# Designing a minibinder for a Streptomyces esterase-domain protein

The target is an SGNH hydrolase-type esterase domain-containing protein from Streptomyces.

Target sequence: MIGRRRGRTRPLRLPEAAGPQAGATAPQQGYGGPPLRLAVIGDSLAAGVGAATHEEALPGRLAHTLTALTGRAVSWRVTARAGATLDAVRRGLLPGLTDPLTRWRPDVVLVAAGSNDALALRRPSAFGADARRLVRDVRLRLGQDVPVVFAGLPPLTRVAALPRAARTPLHAYVTLLDRRLRRVARREAAVFHLPTAGPPAVPGDWFAPDLLHPSADGYRAWAGELAVGLALRTPGVATASGRAASPSPPSRAGRGRPAYRGAPRSACGT

Starting binder: MDDDDNLSPEEQRKLYLVLEAQLKKFHGPDKPKWDDEEIYEFIEEAAEEAKNNGEDGFDSVISWIVAMFSFFKSFAQ

Folding the sequences together gives this model.
């Protein structure tokens, strides 16, 4: 009766996406501004497990969708490691956010990590502290004005690779972790959280063969969702911070310091 | 009336004891414990998800917590 053989029906270990860890899109005709420089960092989801290449995974799908939404060329880089916790991303992967040989630096950083923290049953307050430390260290490398965006942790209620009886409590726990990411975004200037809807009720081809990670089609759907949030909510994504095509940049005398949506107060001064 | 996801205070306390024991067993004695607020937040969220799935009540939530830790035991070993 319990002939499931304990998960021997398929491997749970798919490889990270292969090929180049950087790429670019062409801008739409008529766009004359600078490219958007997108860094993607994180764990197996950022590493493209489930897709053959990064072009078909999160960075490439985001880049193409952002170009479609904004008209901008998108130059992207990814640095990721399957199995990494959020703290391991902080401690080991941040050098990949830039390329000193080409002087490439991101305009926005997307963080897709947290699944391995969940598998370790990381205390939610400690996970929140990890996220704050990651933000601190990104800011030390990139400055205070580069947005850091957490991709929301996906809901687990429809993940077929998980035992059915465990999905609900795992989802409840992941919701607590995701709430801590949202709390960091609310409290830190230039930090954002974009929710993740996860697989649809009728998944079609959304899952890779491990029934856990997205396929190329799953990454396309997820990137479509994230790209809308990036374009609408993240400063510098829909339009470049400096309008190179504008004849009179100084005409925007109050260009100044638009508070990011998550930092409504002047924070006691300077 | 108590609105905490249809769990009585006594039921919440029993779930707290189960969850705390399972976490301690999973992490071992040398790791920081979850504080009481975190444990009760998990219980509240698990009860809400049970309601959303049409599976309500103390027995459902406790069996799901046990199943989650059985999964982790087989995985983490």
């Amino acid at each position: 009766m319990i002939g499931r053989r304990r998960g021997r029906t398929r491997p749970l270990r798919l490889p990270e996406a292969a090929g180049p860890q950087a790429g670019a899109t062409a801008p739409q005709q008529g766009y004359g501004g600078p490219p958007l420089r997108l860094a993607v960092i994180g764990d197996s989801l950022a590493a493209g497990v489930g897709a053959a290449t990064h072009e078909e995974a999160l960075p490439g799908r985001l880049a193409h969708t952002l170009t479609a939404l904004t008209g901008r060329a998108v130059s992207w880089r990814v640095t990721a490691r399957a199995g990494a916790t959020l703290d391991a991303v902080r401690r080991g992967l941040l050098p990949g956010l830039t390329d000193p040989l080409t002087r490439w630096r991101p305009d926005v950083v997307l963080v897709a990590a947290g699944s391995n923290d969940a598998l370790a049953l990381r205390r939610p307050s400690a996970f929140g502290a990890d996220a704050r430390r990651l933000v601190r260290d990104v800011r030390l490398r990139l400055g205070q004005d580069v947005p850091v965006v957490f991709a929301g942790l996906p809901p687990l209620t429809r993940v077929a690779a998980l035992p059915r009886a465990a999905r609900t409590p795992l989802h409840a726990y992941v919701t607590l972790l995701d709430r801590r990411l949202r709390r960091v975004a609310r409290r830190e200037a230039a930090v954002f959280h974009l929710p993740t809807a996860g697989p649809p009720a009728v998944p079609g081809d959304w899952f890779a063969p491990d029934l856990l990670h997205p396929s190329a089609d799953g990454y396309r759907a997820w990137a479509g969702e994230l790209a809308v949030g990036l374009a609408l909510r993240t400063p510098g994504v829909a339009t470049a911070s400096g309008r190179a095509a504008s004849p009179s940049p100084p005409s925007r005398a109050g260009r100044g310091r638009p508070a990011y949506r998550g930092a409504p107060r002047s924070a006691c001064g300077t | 009336m108590d609105d905490d996801d249809n769990l009585s205070p006594e039921e919440q306390r029993k779930l707290y004891l189960v969850l705390e024991a399972q976490l301690k067993k999973f992490h071992g004695p040398d790791k920081p414990k979850w504080d009481d607020e975190e444990i009760y937040e998990f219980i509240e969220e698990a009860a809400e998800e049970a309601k959303n799935n049409g599976e309500d009540g103390f027995d459902s939530v406790i069996s799901w917590i046990v199943a989650m830790f059985s999964f982790f035991k087989s995985f983490a070993q």

All structures and shifts in binding described here are computed predictions, not experimental observations.

## The helices and a connecting loop

What happens when the binder takes H to W at position 27, N to Y at 53 and F to M at 71, one change per helix? The variant ranks far lower than its parent, the starting design. W27 loses the histidine's hydrogen bonds to the backbone of target A120 and L121, Y53 loses the hydrogen bond to target T168, and M71 trades target L162 for A166. Binder L23 and F75 also lose contact, and no single change can be blamed.

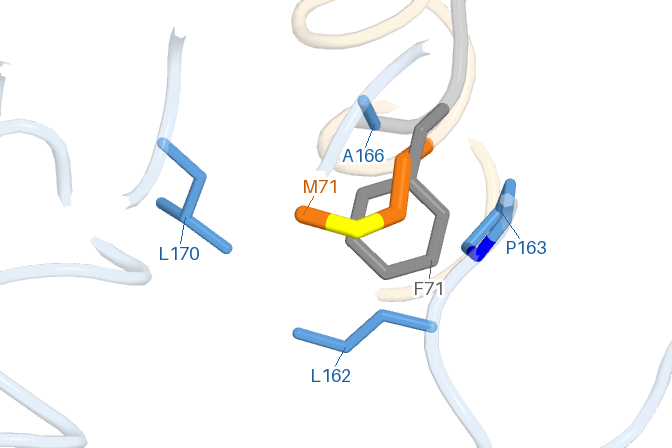
F to M at position 71, with the old side chain gray, the new one orange and target L162, P163, A166 and L170 blue. Here and below, any dashes link polar atoms that lie close in one sampled model; the text follows the consensus of the predictions, so the two can differ.

Does P to F at position 32, in the binder's loop, matter? The rank hardly moves. Proline only grazes target R123, and the larger ring finds no lasting partner. Binder H27 loses its hydrogen bond to target A120, apparently at little cost.

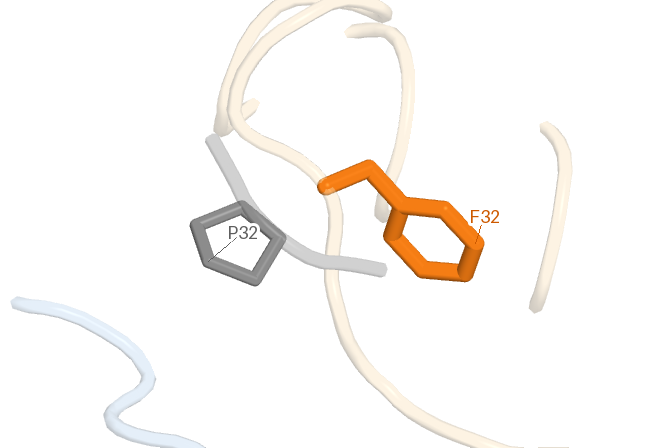
P to F at position 32, with the parent laid onto the variant's pose.

How does E to D at position 38, in the second helix, fare? It ranks level with the parent. Both acids hydrogen-bond to target S125 and its backbone, which probably explains the tolerance. The shorter aspartate leaves target R123 and forms a salt bridge with R180.

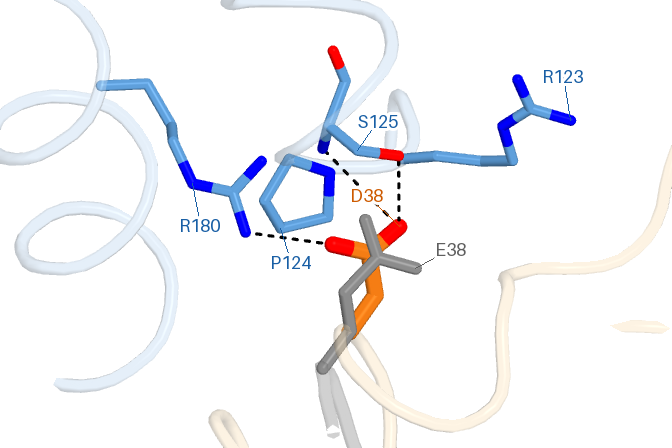
E to D at position 38, beside target R123, P124, S125 and R180.

And E to R at position 38? This ranks far lower, and the binder can no longer be placed reliably. Arginine probably cannot replace the acid's hydrogen bonds to target S125, and it would bring positive charge near target R123 and R180.

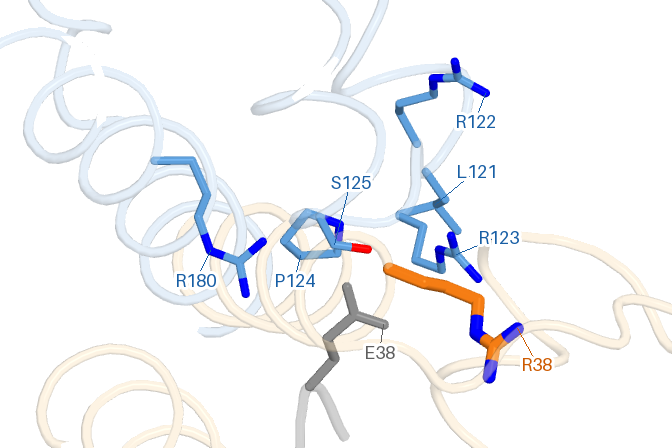
E to R at position 38, laid onto the parent's pose near target R123, S125 and R180.

## The third helix and the polar contacts beyond it

What does F to L at position 72, in the third helix, do? The variant ranks higher and becomes the parent. Leucine meets the same target residues as phenylalanine: L119, L121 and L170. A smaller, branched side chain may fit these leucines more comfortably, though the contacts alone do not explain the gain.

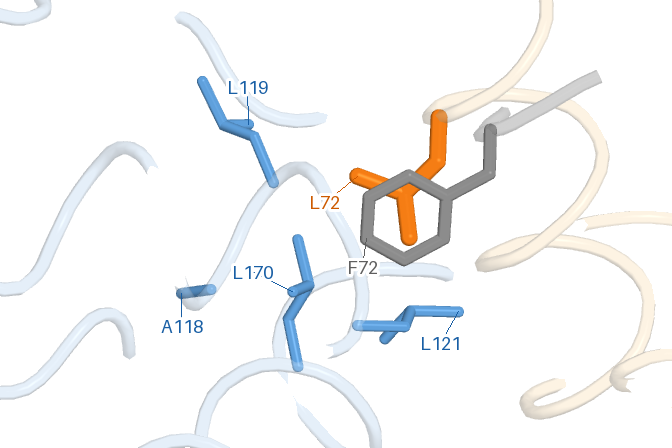
F to L at position 72, among target L119, L121 and L170.

What comes of combining D to S at position 35, W to I at 64 and V in place of F at 75? Together they rank higher, and all three carry into the new parent. Loop position 35 has no lasting target contact either way. In the third helix, I64 keeps target T168 and P169 but leaves A165, while V75 loses the contact with target L119. Less bulk may suit this face, but no change is isolated.

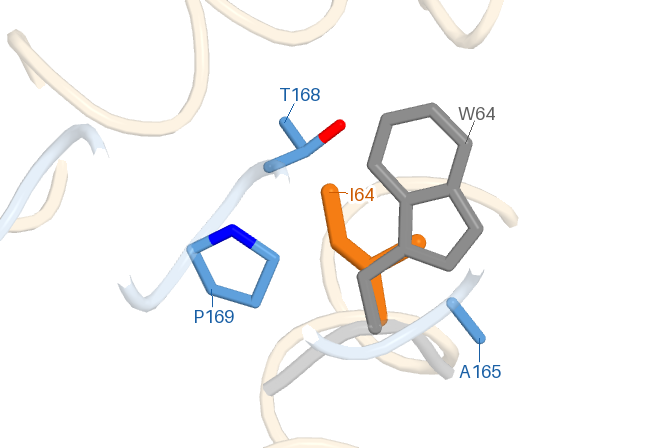
W to I at position 64, beside target A165, T168 and P169.

Does reversing a loop charge, K to E at position 31, have an effect? The rank stays about the same. Neither side chain engages the target steadily. Binder W34 loses its contacts with target L121, and binder E38 loses the salt bridge it now makes with target R123, suggesting that these can be spared.

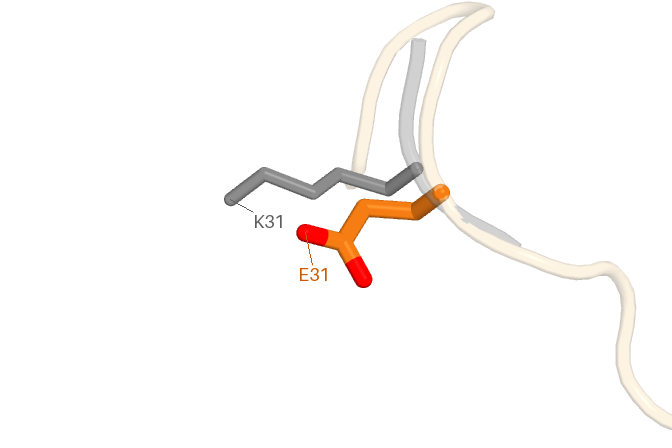
K to E at binder position 31.

How about E to P at position 38, E to V at 55 and F to I at 69? The combination ranks far lower, with no dependable bound arrangement. In the parent, loop residue E55 only brushes target T168, and F69 rests against target L121. Proline removes the acid that bonds to target S125 and may distort the second helix, making it a plausible but unproven cause.

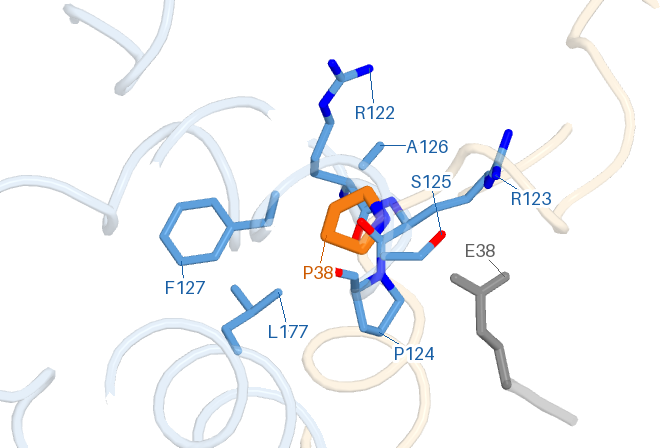
E to P at position 38, laid onto the parent's pose near target R123, P124 and S125.

What follows from adding a hydroxyl, F to Y at position 69? This variant ranks lower. Phenylalanine reaches from the third helix to target L121, whereas tyrosine keeps no stable contact. The polar group may be unwelcome in these greasy surroundings.

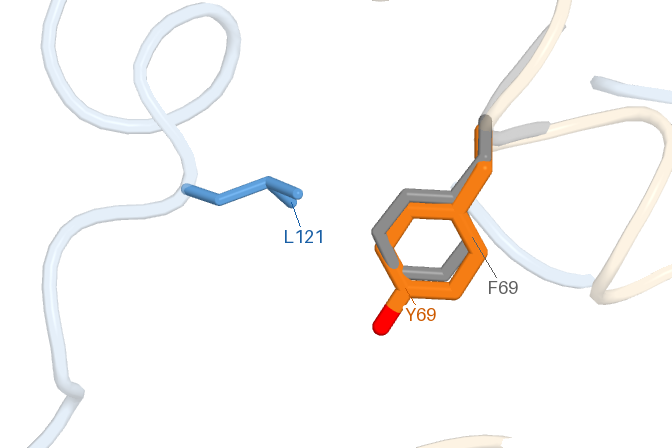
F to Y at position 69, beside target L121.

## The second helix and its neighbors

Where does E to L at position 49 rank? It sits alongside the parent. This second-helix residue keeps target H171 and exchanges T168 for A172, while binder E38 loses its salt bridge and binder E45 leaves target L176. A nonpolar side chain seems to offer no net advantage here.

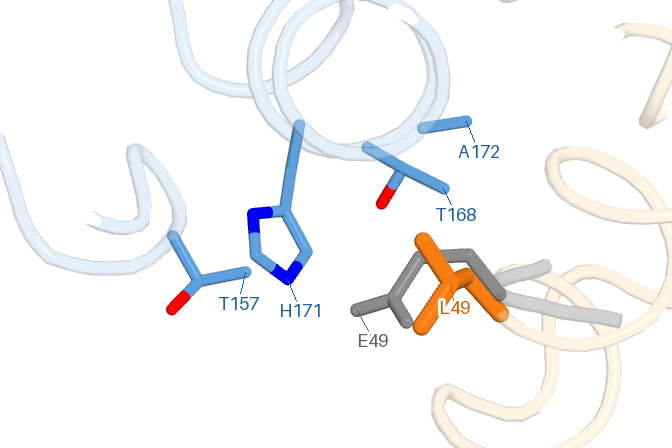
E to L at position 49, near target T168, H171 and A172.

What if E to L at position 49 comes with K to N at 33 and I to Y at 64? The rank is again essentially unchanged. Loop position 33 still skims target R123, L49 adds target A172 to its contacts, and Y64 covers target T168 and P169 as isoleucine does. Binder N53 loses its hydrogen bond. In this company, at least, position 64 tolerates a ring.

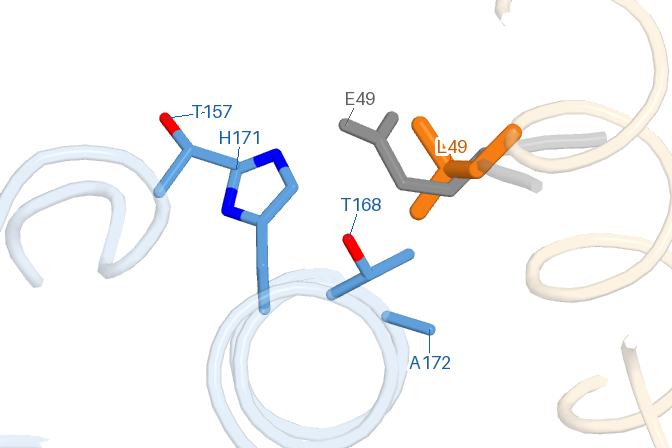
E to L at position 49 in the combined variant, near target T168, H171 and A172.

What results from F to R at position 42, E to D at 49 and L to F at 72? The variant ranks far lower, and its placement is uncertain. Arginine puts a charge where binder F42 nestles among target P169, A172, Y173 and L176, which is probably costly. However, D49 also shortens a contacting side chain and F72 undoes an earlier gain, so their shares are unknown.

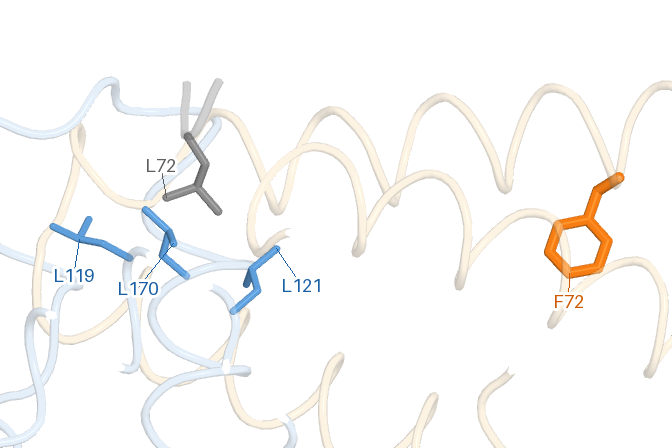
L to F at position 72, laid onto the parent's pose among target L119, L121 and L170.

How does the second helix take N to H at position 53? Variant and parent rank about equally. Histidine loses the hydrogen bond to target T168 and only brushes that residue and target T157, so the bond appears to contribute little.

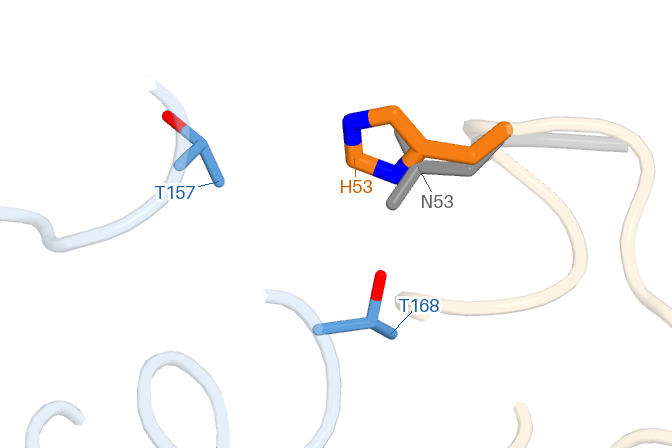
N to H at position 53, near target T157 and T168.

What about E to Y at position 38? It ranks far lower, leaving no trustworthy picture of the complex. Bulky, neutral tyrosine cannot form glutamate's salt bridge with target R123 and probably disrupts the hydrogen bonds to target S125. Since other variants lose that bridge harmlessly, the hydrogen bonds or crowding are likelier explanations.

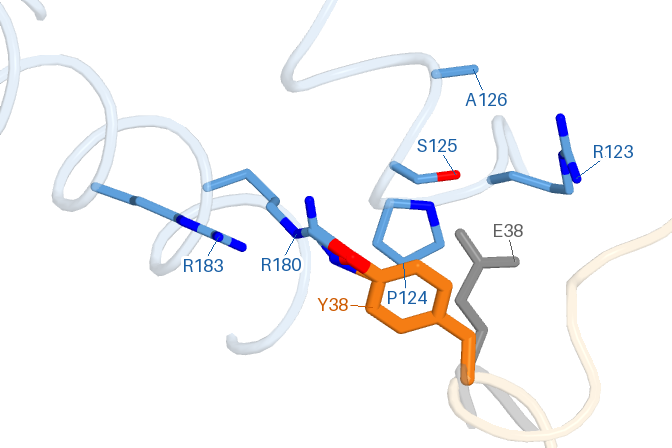
E to Y at position 38, near target R123, P124, S125 and R180.

Does A to E at position 67, in the third helix, shift the rank? It makes no appreciable difference. Both residues lie against target A165, and the added charge may simply point into solvent.

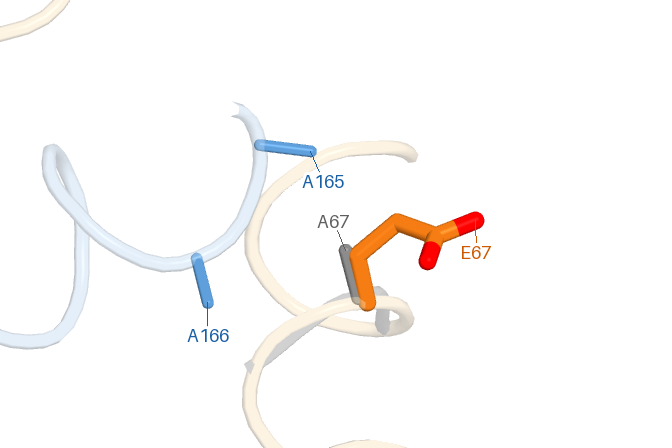
A to E at position 67, beside target A165 and A166.

## The whole interface

The best design carries D to S at position 35, W to I at 64, F to L at 72 and F to V at 75. It ranks far higher than the start, and its interface is predicted with confidence.

Final binder: MDDDDNLSPEEQRKLYLVLEAQLKKFHGPDKPKWSDEEIYEFIEEAAEEAKNNGEDGFDSVISIIVAMFSFLKSVAQ

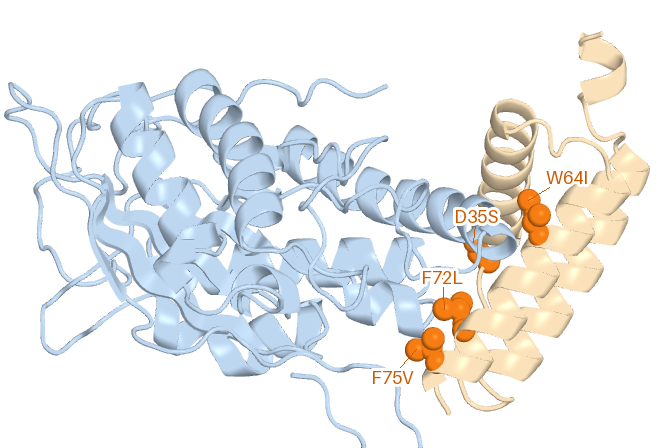
The final complex, with the target pale blue, the binder pale orange and the changed side chains as orange spheres.

The predictions favor an acid, E or D, at binder position 38 to hydrogen-bond with target S125. They also favor a nonpolar face against target L119, L121 and L170, with L over F at binder position 72 and F over Y at 69. The smaller I64 and V75 are supported only as a group with S35.

Other modelled contacts are not tested singly. Binder F42, M68 and F71 supply hydrophobic bulk around target P169 and L170, binder H27 and W34 hydrogen-bond to the backbone of target L121, and binder E41 and E45 pair with target arginines. Binder positions 31, 32, 49, 53 and 67 each tolerate a substitution without gain.

For predicted binding, avoid R or Y at position 38 and a hydroxyl on the ring at 69. Proline at 38, arginine at 42 and the combination of W27, Y53 and M71 also look risky, although that evidence comes only from grouped changes.